Nanobody variants against a LacI/GalR-like sensor domain

The nanobody covered a surface made of helices, a neighbouring strand and nearby loops on its target, an Actinomycetes transcriptional regulator with a LacI/GalR-like sensor domain. All structures and outcomes were computed, not measured, with shifts in binding read from how a structure prediction model scored each variant's interface.

Target sequence: MLIDPANDPPPGVPSVAAANWQGGMAATEHLVGLGHRRIAVIGGPGRTARDGGRVAGYRSAMAAAGLPVPSAYVRYGEISEAGARHRMGALLDLPEPPTAVFVCSDQMVPGVYRAVRGRGLRVPRDISVVGFDDLPQARWITPALTTVRQPLSEMAGAALRTLLRLMTGEVPEAIRTELSTRLMVRSSTAPPHHAPL

Starting nanobody: QVQLVESGGGLVQAGGSLRLSCAASGFTLSDYNTAWFRRAPGKEREFVAYIHGKTGATEYTDSVKGRFTISRDHAKNTVSLQMNSLRPEDTAVYYCAKHYREIRISSMYWGQGTRVTVSA

Backbone model:
């Protein structure tokens, strides 16, 4: 029986799913650590493995903190400024609006900022916002965005080294590659304006 | 050094049960959080279940809620995943991972994995 190792990625290739979960955890734990208790999440379309992992990280952090996750605080939709503006507006219109939101892609944050400002509110004074990806615009938007950075260059390097070893006929070493995600703290988060109950 | 060993995988018919175990050395359960991930053939790893090391709080991916139970045993320094009502789509290599966070950096330590095959 010939076993085909091409069906599984070689050992040492970083796990994107683990990075998504770790990043969602980190983003949410940051908000919990600032004292937020009403924390919402805006994910991408459907339950894709990528966005499902980030939301799972959020839920894991909320569970660890003993904080409830109302169904209305979890919003999925297209990754676009207009879609994110709509979903953030819906969150702000709730009887008990969140004081913080985890936005699962930086691409959606401008829409979130617009929804907040359209209601006469300010980031981070009234609503804290954490993104994901650490896209270049995270430094340029106002306020500068606290967001999760994935180690993309390290992931690409590890994948390339594995490919080169396979191309030379070497048996890949079983390498337990630790994939570290980082939270890049900027200006979009603060303690909640009112003390938690 | 931290070492993680998964066990309890195997072949089971749909509707059956398996209990996976994750044994670790070089750490105390309350110092680390534990997560289970799985990788189906041809797919990326996905989150399955989580238990907070200190508080015991748990979270599950939607597809396993009500069927899988994660638990810890402080005396044996192990974490278990009880998998009931197994389905063919649960076929995967299951990985135990320890989650550690310092300041603004999260790190994962992985075991080798244990294979679960669920036949129709």
């Amino acid at each position: 029986m010939l076993i085909d190792p091409a069906n599984d990625p070689p050992p040492g290739v970083p796990s994107v799913a683990a990075a998504n979960w770790q990043g969602g955890m980190a983003a949410t734990e940051h908000l919990v650590g600032l004292g937020h208790r009403r924390i919402a999440v805006i994910g991408g379309p459907g339950r894709t493995a990528r966005d499902g992992g980030r939301v799972a990280g959020y839920r894991s952090a909320m569970a660890a903190a003993g904080l409830p996750v109302p169904s209305a605080y979890v919003r999925y939709g297209e990754i676009s400024e207009a879609g994110a503006r709509h979903r953030m507006g819906a969150l702000l219109d709730l009887p008990e609006p969140p004081t913080a939101v985890f936005v699962c892609s930086d691409q959606m944050v401008p829409g979130v900022y617009r929804a907040v400002r359209g209601r006469g509110l300010r980031v981070p004074r009234d609503i804290s916002v954490v993104g994901f990806d650490d896209l270049p615009q995270a430094r340029w938007i106002t306020p500068a965005l606290t967001t999760v950075r994935q180690p993309l260059s390290e992931m690409a390097g590890a994948a390339l080294r594995t490919l080169l070893r396979l191309m030379t006929g070497e048996v890949p070493e079983a390498i337990r590659t630790e994939l570290s995600t980082r939270l890049m703290v900027r200006s979009s988060t603060a303690p909640p304006h009112h003390a938690p109950l | 050094q931290v070492q993680l060993v998964e066990s309890g995988g195997g072949l089971v018919q749909a509707g059956g049960s398996l209990r996976l175990s994750c044994a670790a050395s070089g750490f105390t359960l309350s110092d680390y959080n534990t997560a289970w991930f799985r990788r189906a053939p041809g797919k990326e790893r996905e989150f399955v279940a989580y238990i907070h090391g200190k508080t015991g709080a748990t979270e599950y991916t939607d597809s396993v809620k009500g069927r899988f139970t994660i638990s810890r045993d402080h005396a044996k320094n192990t974490v278990s995943l009880q998998m009931n009502s197994l389905r063919p789509e649960d076929t995967a290599v299951y990985y135990c991972a320890k989650h550690y966070r310092e300041i603004r950096i999260s790190s994962m330590y992985w075991g080798q994995g244990t294979r679960v095959t669920v036949s129709a």

Residues are numbered sequentially along each chain, not by an antibody scheme. On the helical side, target Trp21 was surrounded by binder Ala35, Phe37, Phe47, Tyr50, His99 and Met108, while CDR2 reached target Arg59, Ser60 and Ala64. CDR3 ran along the target strand from Glu178 to Leu183 and paired with it through backbone hydrogen bonds. Salt bridges joined binder Arg39 to target Asp8 and binder Arg101 to target Glu29. Each mutant carried one change to the nanobody and was compared with the baseline, meaning the best design up to that point.

Tyr50Met, in CDR2, was predicted to weaken binding severely. The tyrosine had rested against target Trp21, Met25 and Ser60, and with methionine the model could not place the nanobody reliably. A broad, rigid ring may be needed to span these helical residues, which a thin, flexible chain would do poorly. The starting design remained the baseline.

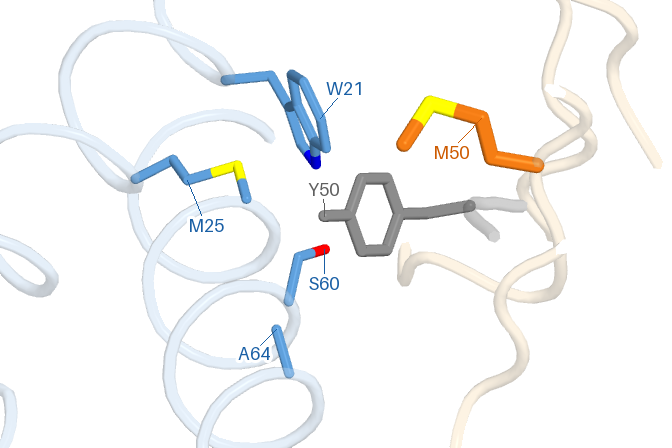
Tyr50Met is shown with target Trp21, Met25, Ser60 and Ala64, with the old side chain gray, the new one orange and target residues blue. Dashes in these pictures mark polar contacts in a single prediction; the text counts only contacts that most of the models share.

Met108Phe, in CDR3, was predicted to be strongly deleterious. Methionine had lain against target Trp21 and Gln22, and the mutant gave no trustworthy pose from which to read new contacts. Phenylalanine is also hydrophobic, so its width and stiffness were the more likely problem. Met108 was kept.

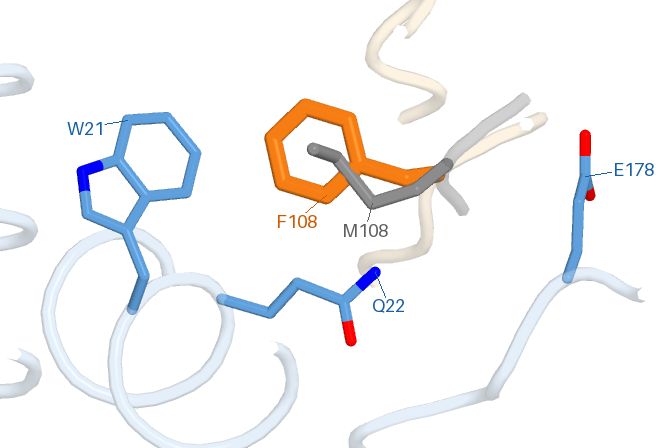
Met108Phe is shown with target Trp21, Gln22 and Glu178.

Glu59Thr, in CDR2, was predicted to improve binding. The glutamate had leaned on target Arg59 and Ser60. Threonine gave up the arginine contact but stayed against Ser60 and formed a hydrogen bond to it, suggesting that a hydroxyl close to the backbone suited this small polar partner. Elsewhere, binder Ile105 met target Ser180, and binder Ala35 lost touch with target Trp21. This mutant became the baseline.

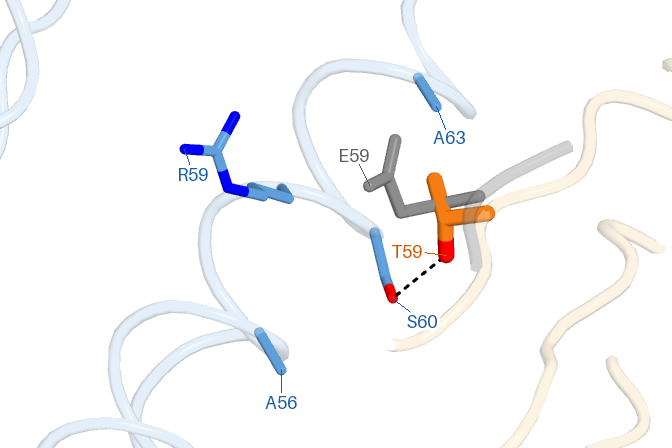
Glu59Thr is shown with target Ala56, Arg59, Ser60 and Ala63.

His99Asn, in CDR3, was far inferior by the score and was dropped. The histidine had touched target Trp21, whereas the mutant had no dependable docked arrangement. Asparagine can mimic some of histidine's hydrogen bonding but is smaller and has no ring, so the loss of flat surface against the tryptophan was a plausible cause.

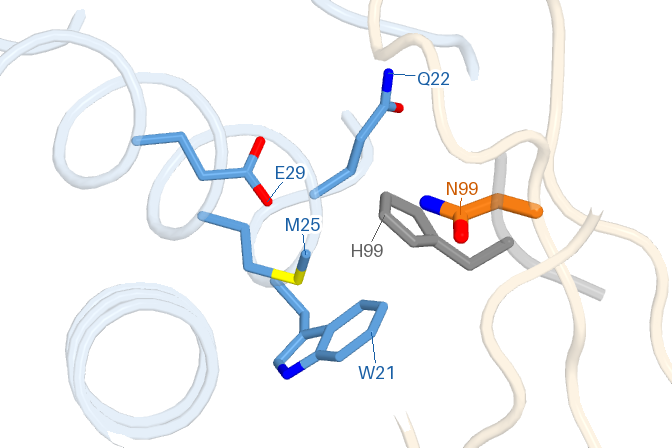
His99Asn is shown with target Trp21, Gln22, Met25 and Glu29.

Met108Tyr was predicted to impair binding greatly. In the baseline, the methionine contacted target Trp21 and Gln22, and its backbone was hydrogen-bonded to that of target Glu178. With tyrosine, the placement of the nanobody became uncertain. As with phenylalanine, an aromatic ring seemed a poor fit for this space, and the change was not kept.

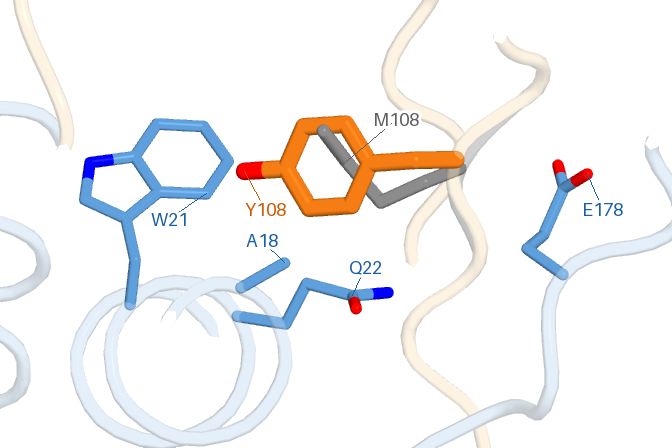
Met108Tyr is shown laid onto the earlier design's pose, with target Ala18, Trp21, Gln22 and Glu178.

His52Met, in CDR2, was predicted to be highly deleterious. Both side chains touched target Ala64, so the local contact did not explain the result. The losses lay elsewhere: the hydrogen bond from binder Thr59 to target Ser60, the contact of binder Ile105 with target Ser180, and a backbone hydrogen bond from binder Trp110 to target Arg176. Their spread suggested a shift in how the whole nanobody sat. His52 stayed.

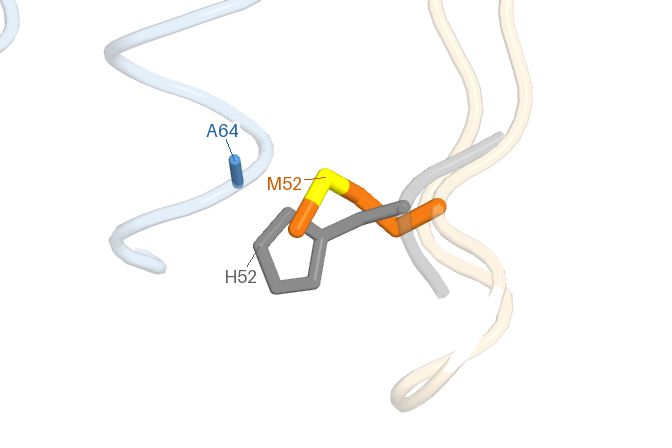
His52Met is shown with target Ala64.

His99Tyr was predicted to strengthen binding. Where histidine had reached only target Trp21, tyrosine also lay against Gln22, Met25 and Glu29 of the same helix and hydrogen-bonded to Glu29. A contact between binder Gln112 and target Arg176 was lost. Taken with the asparagine result, this suggested that the site favored a ring long enough to follow the helix and deliver a hydroxyl to the carboxylate. The baseline now carried Glu59Thr + His99Tyr.

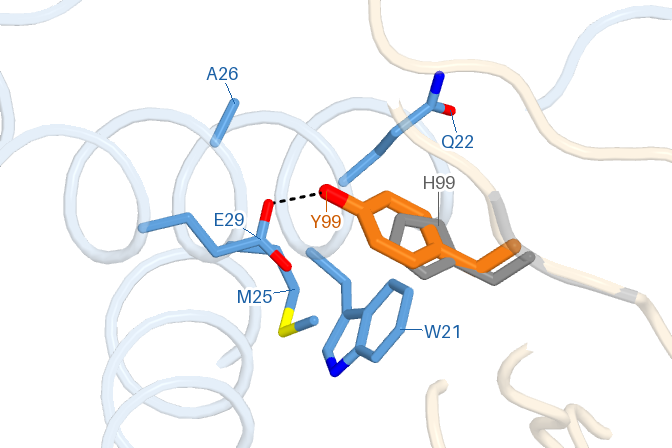
His99Tyr is shown with target Trp21, Gln22, Met25, Ala26 and Glu29.

Met108Tyr, repeated on this baseline, was predicted to weaken binding sharply. Methionine had still been seated against target Trp21 and Gln22, and the model again found no convincing pose once it was replaced. Having Tyr99 on the same target residues evidently did not make a ring acceptable at binder position 108. The baseline was unchanged.

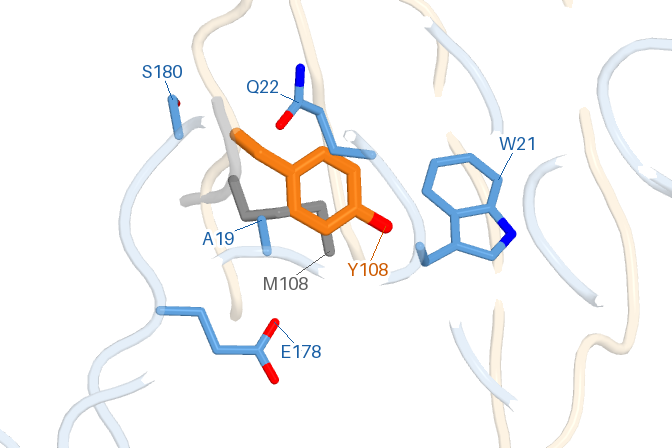
Met108Tyr is shown with target Ala19, Trp21, Gln22, Glu178 and Ser180.

Tyr109Asp, in CDR3, was predicted to be neutral. The tyrosine had rested on target Arg176, which the shorter aspartate only grazed, forming no salt bridge despite its opposite charge. Binder Arg101 gained a contact with target Ala26, while binder Ser107 lost one with target Glu178. The ring's contact with the arginine appeared dispensable, but the change offered no advantage and was not carried forward.

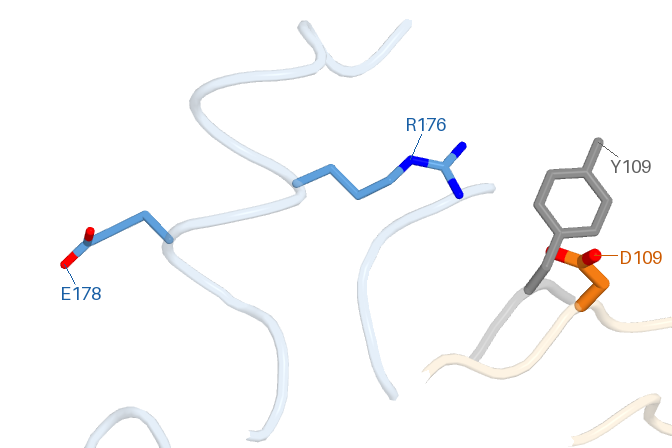
Tyr109Asp is shown with target Arg176 and Glu178.

Tyr100Trp, also in CDR3, was about level with the baseline by the score. A hydrogen bond to target Glu178 gave way to simple packing against that residue. Binder Asp62 picked up a salt bridge with target Arg47, and binder Ser107 lost its contact with target Glu178. These differences may have cancelled, or each may have mattered little. Tyr100 was retained.

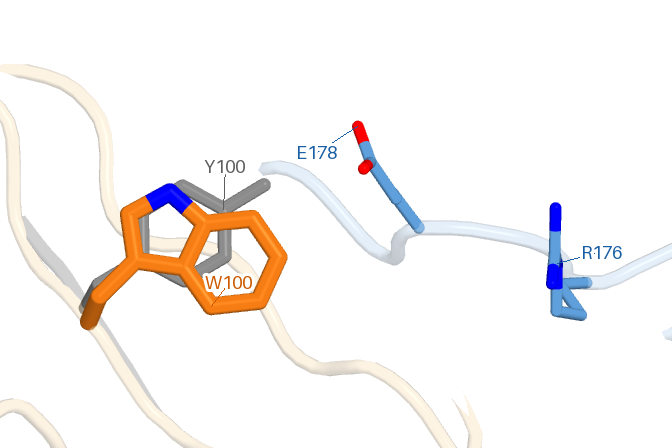
Tyr100Trp is shown with target Arg176 and Glu178.

Ile103Arg, in CDR3, was predicted to be beneficial. Neither residue made a consistent contact with the target, so the contacts did not account for the gain. A charged side chain may suit an exposed loop position better than a hydrophobic one, though this was only a conjecture. The baseline became Glu59Thr + His99Tyr + Ile103Arg.

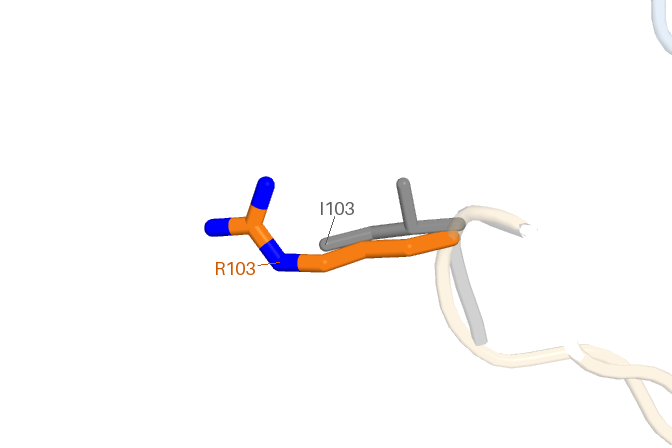
Ile103Arg is shown with no target residue near enough to be drawn.

Ile105Tyr, in CDR3, left predicted binding essentially unchanged. Like isoleucine, tyrosine lay over Ser180 and Arg182 of the target strand, and it added a hydrogen bond to Arg182. A surface hydrogen bond competes with water, which may be why the addition brought no clear benefit. The baseline kept Ile105.

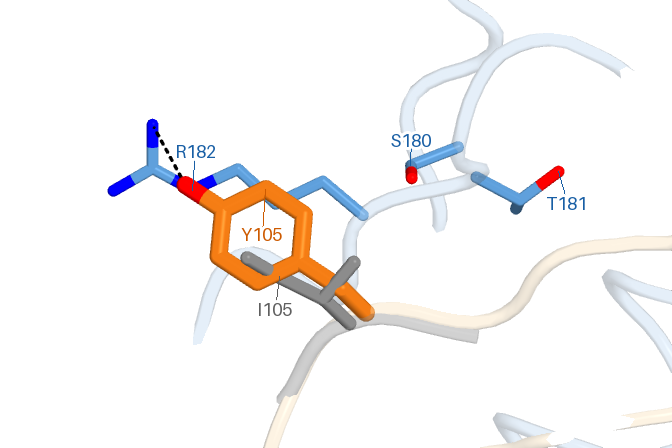
Ile105Tyr is shown with target Ser180, Thr181 and Arg182.

Tyr109Leu was predicted to have little effect on binding. Leucine kept only a glancing contact with target Arg176, where the ring had packed, and binder Tyr50 gained a contact with target Ala64. With both an acidic and an aliphatic replacement tolerated, binder position 109 appeared to contribute little. The change was set aside.

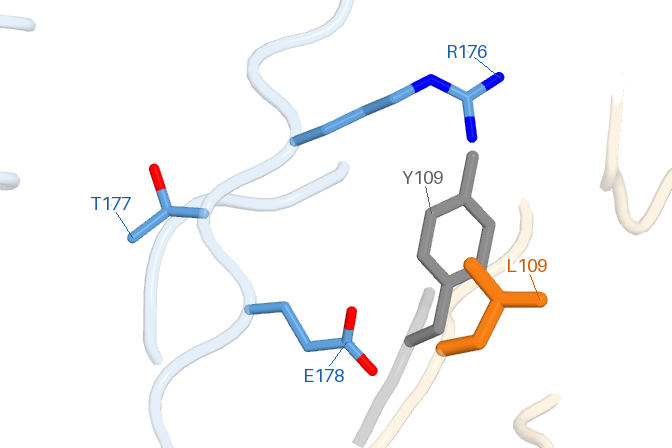
Tyr109Leu is shown with target Arg176, Thr177 and Glu178.

Arg104Tyr, in CDR3, was predicted to be neutral and was not adopted. The main-chain hydrogen bond with target Leu183 and the contact with target Val185 both survived. Tyrosine added packing against Leu183, and binder Tyr50 again reached target Ala64. The useful interaction here was probably the backbone pairing, which either residue could supply.

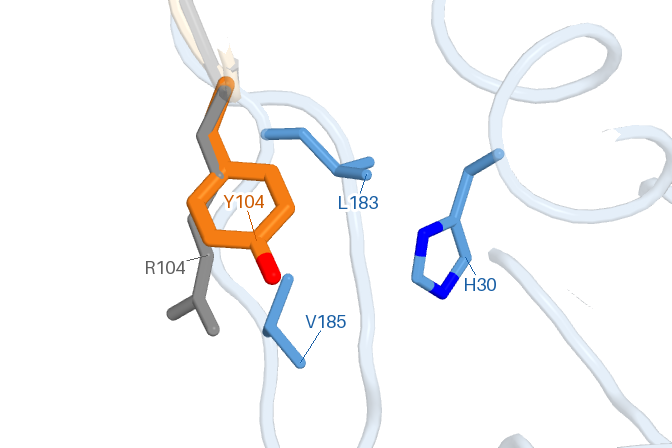
Arg104Tyr is shown with target His30, Leu183 and Val185.

Thr59Gln was predicted to impair binding. Glutamine lay against target Arg59 and Ser60, much as the starting glutamate had, and the hydrogen bond to Ser60 disappeared. A new contact between binder Tyr50 and target Ala64 did not compensate. Since the uncharged glutamine also trailed threonine, side-chain length and hydroxyl placement seemed a better explanation of threonine's advantage than removal of a charge. Thr59 stayed.

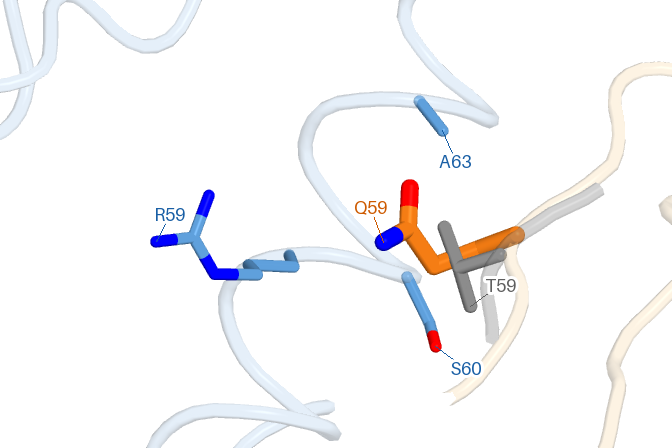
Thr59Gln is shown with target Arg59, Ser60 and Ala63.

Met108Leu was comparable to the baseline by the score. Leucine preserved the contacts with target Trp21 and Gln22 and the backbone hydrogen bond with target Leu179, and it also touched target Ala18. Binder Arg45 gained a backbone hydrogen bond to target Ser15, and binder Tyr50 met target Ala64. Set against phenylalanine and tyrosine, this suggested a space shaped for a medium-sized, nonaromatic hydrophobic side chain. Methionine remained in the baseline.

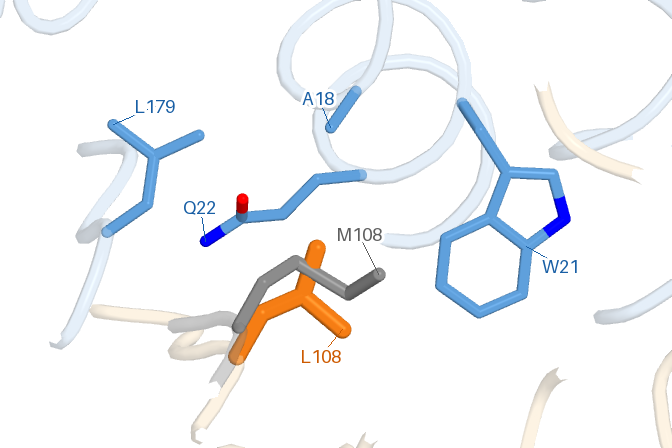
Met108Leu is shown with target Ala18, Trp21, Gln22 and Leu179.

Tyr100Asn was predicted to leave binding about the same. Tyrosine had packed against target Glu178 and hydrogen-bonded to it, whereas asparagine had no lasting target contact. Binder Ser107 also lost its hydrogen bond to target Ser180, while binder Arg101 gained a contact with target Ala26. Tolerance of both a larger and a smaller residue implied that the bond to Glu178 mattered little. The change was not kept.

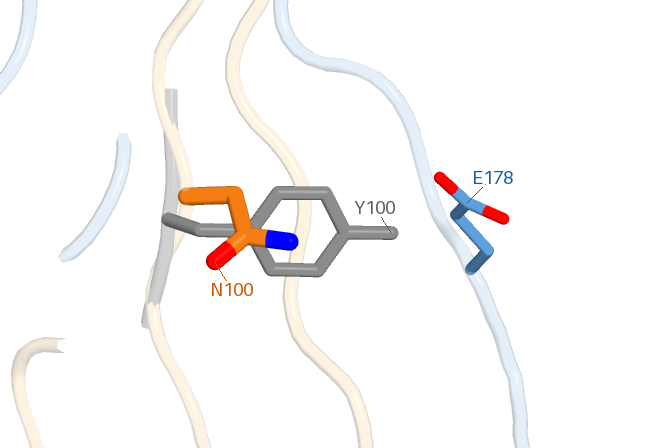
Tyr100Asn is shown with target Glu178.

The best design of the series was Glu59Thr + His99Tyr + Ile103Arg. It was far superior to the starting nanobody by the score, and its interface was predicted with confidence.

Final nanobody: QVQLVESGGGLVQAGGSLRLSCAASGFTLSDYNTAWFRRAPGKEREFVAYIHGKTGATTYTDSVKGRFTISRDHAKNTVSLQMNSLRPEDTAVYYCAKYYRERRISSMYWGQGTRVTVSA

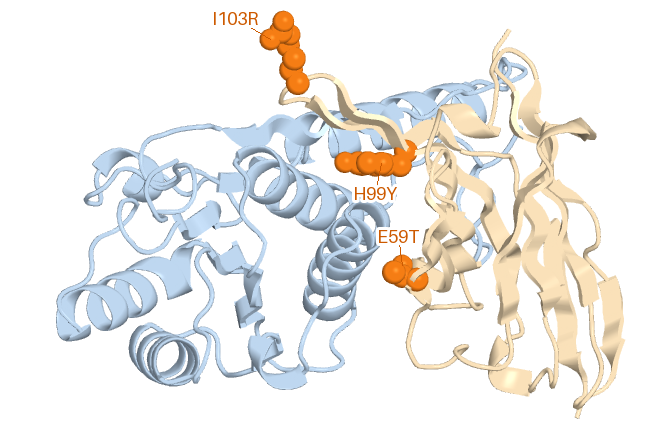
The whole final complex is shown with the target pale blue, the binder pale orange, and the side chains of Glu59Thr + His99Tyr + Ile103Arg as orange spheres.

Overall, the predictions favored a binder that fitted closely around target Trp21, with a particular shape at each position. Binder position 99 did best with tyrosine, which covered the helix and bonded to target Glu29. Position 50 favored tyrosine over methionine, whereas position 108 took methionine or leucine but neither aromatic residue tried. Toward target Ser60 and Ala64, the preferred binder residues were a short, hydroxyl-bearing threonine at 59 and histidine at 52. Arginine was favored over isoleucine at binder position 103, for reasons the contacts did not reveal. Binder Phe37 and Phe47 on the tryptophan, and the salt bridges to target Asp8 and Glu29, were present in both the starting and final models but were never tested.

Along the target strand, CDR3 kept its backbone pairing, and binder positions 100, 104, 105 and 109 accepted the replacements tried without a clear predicted gain, even when contacts were added. The binder changes that the predictions argued against were phenylalanine or tyrosine at 108, asparagine at 99, methionine in place of the rings at 50 and 52, and the longer glutamate or glutamine at 59.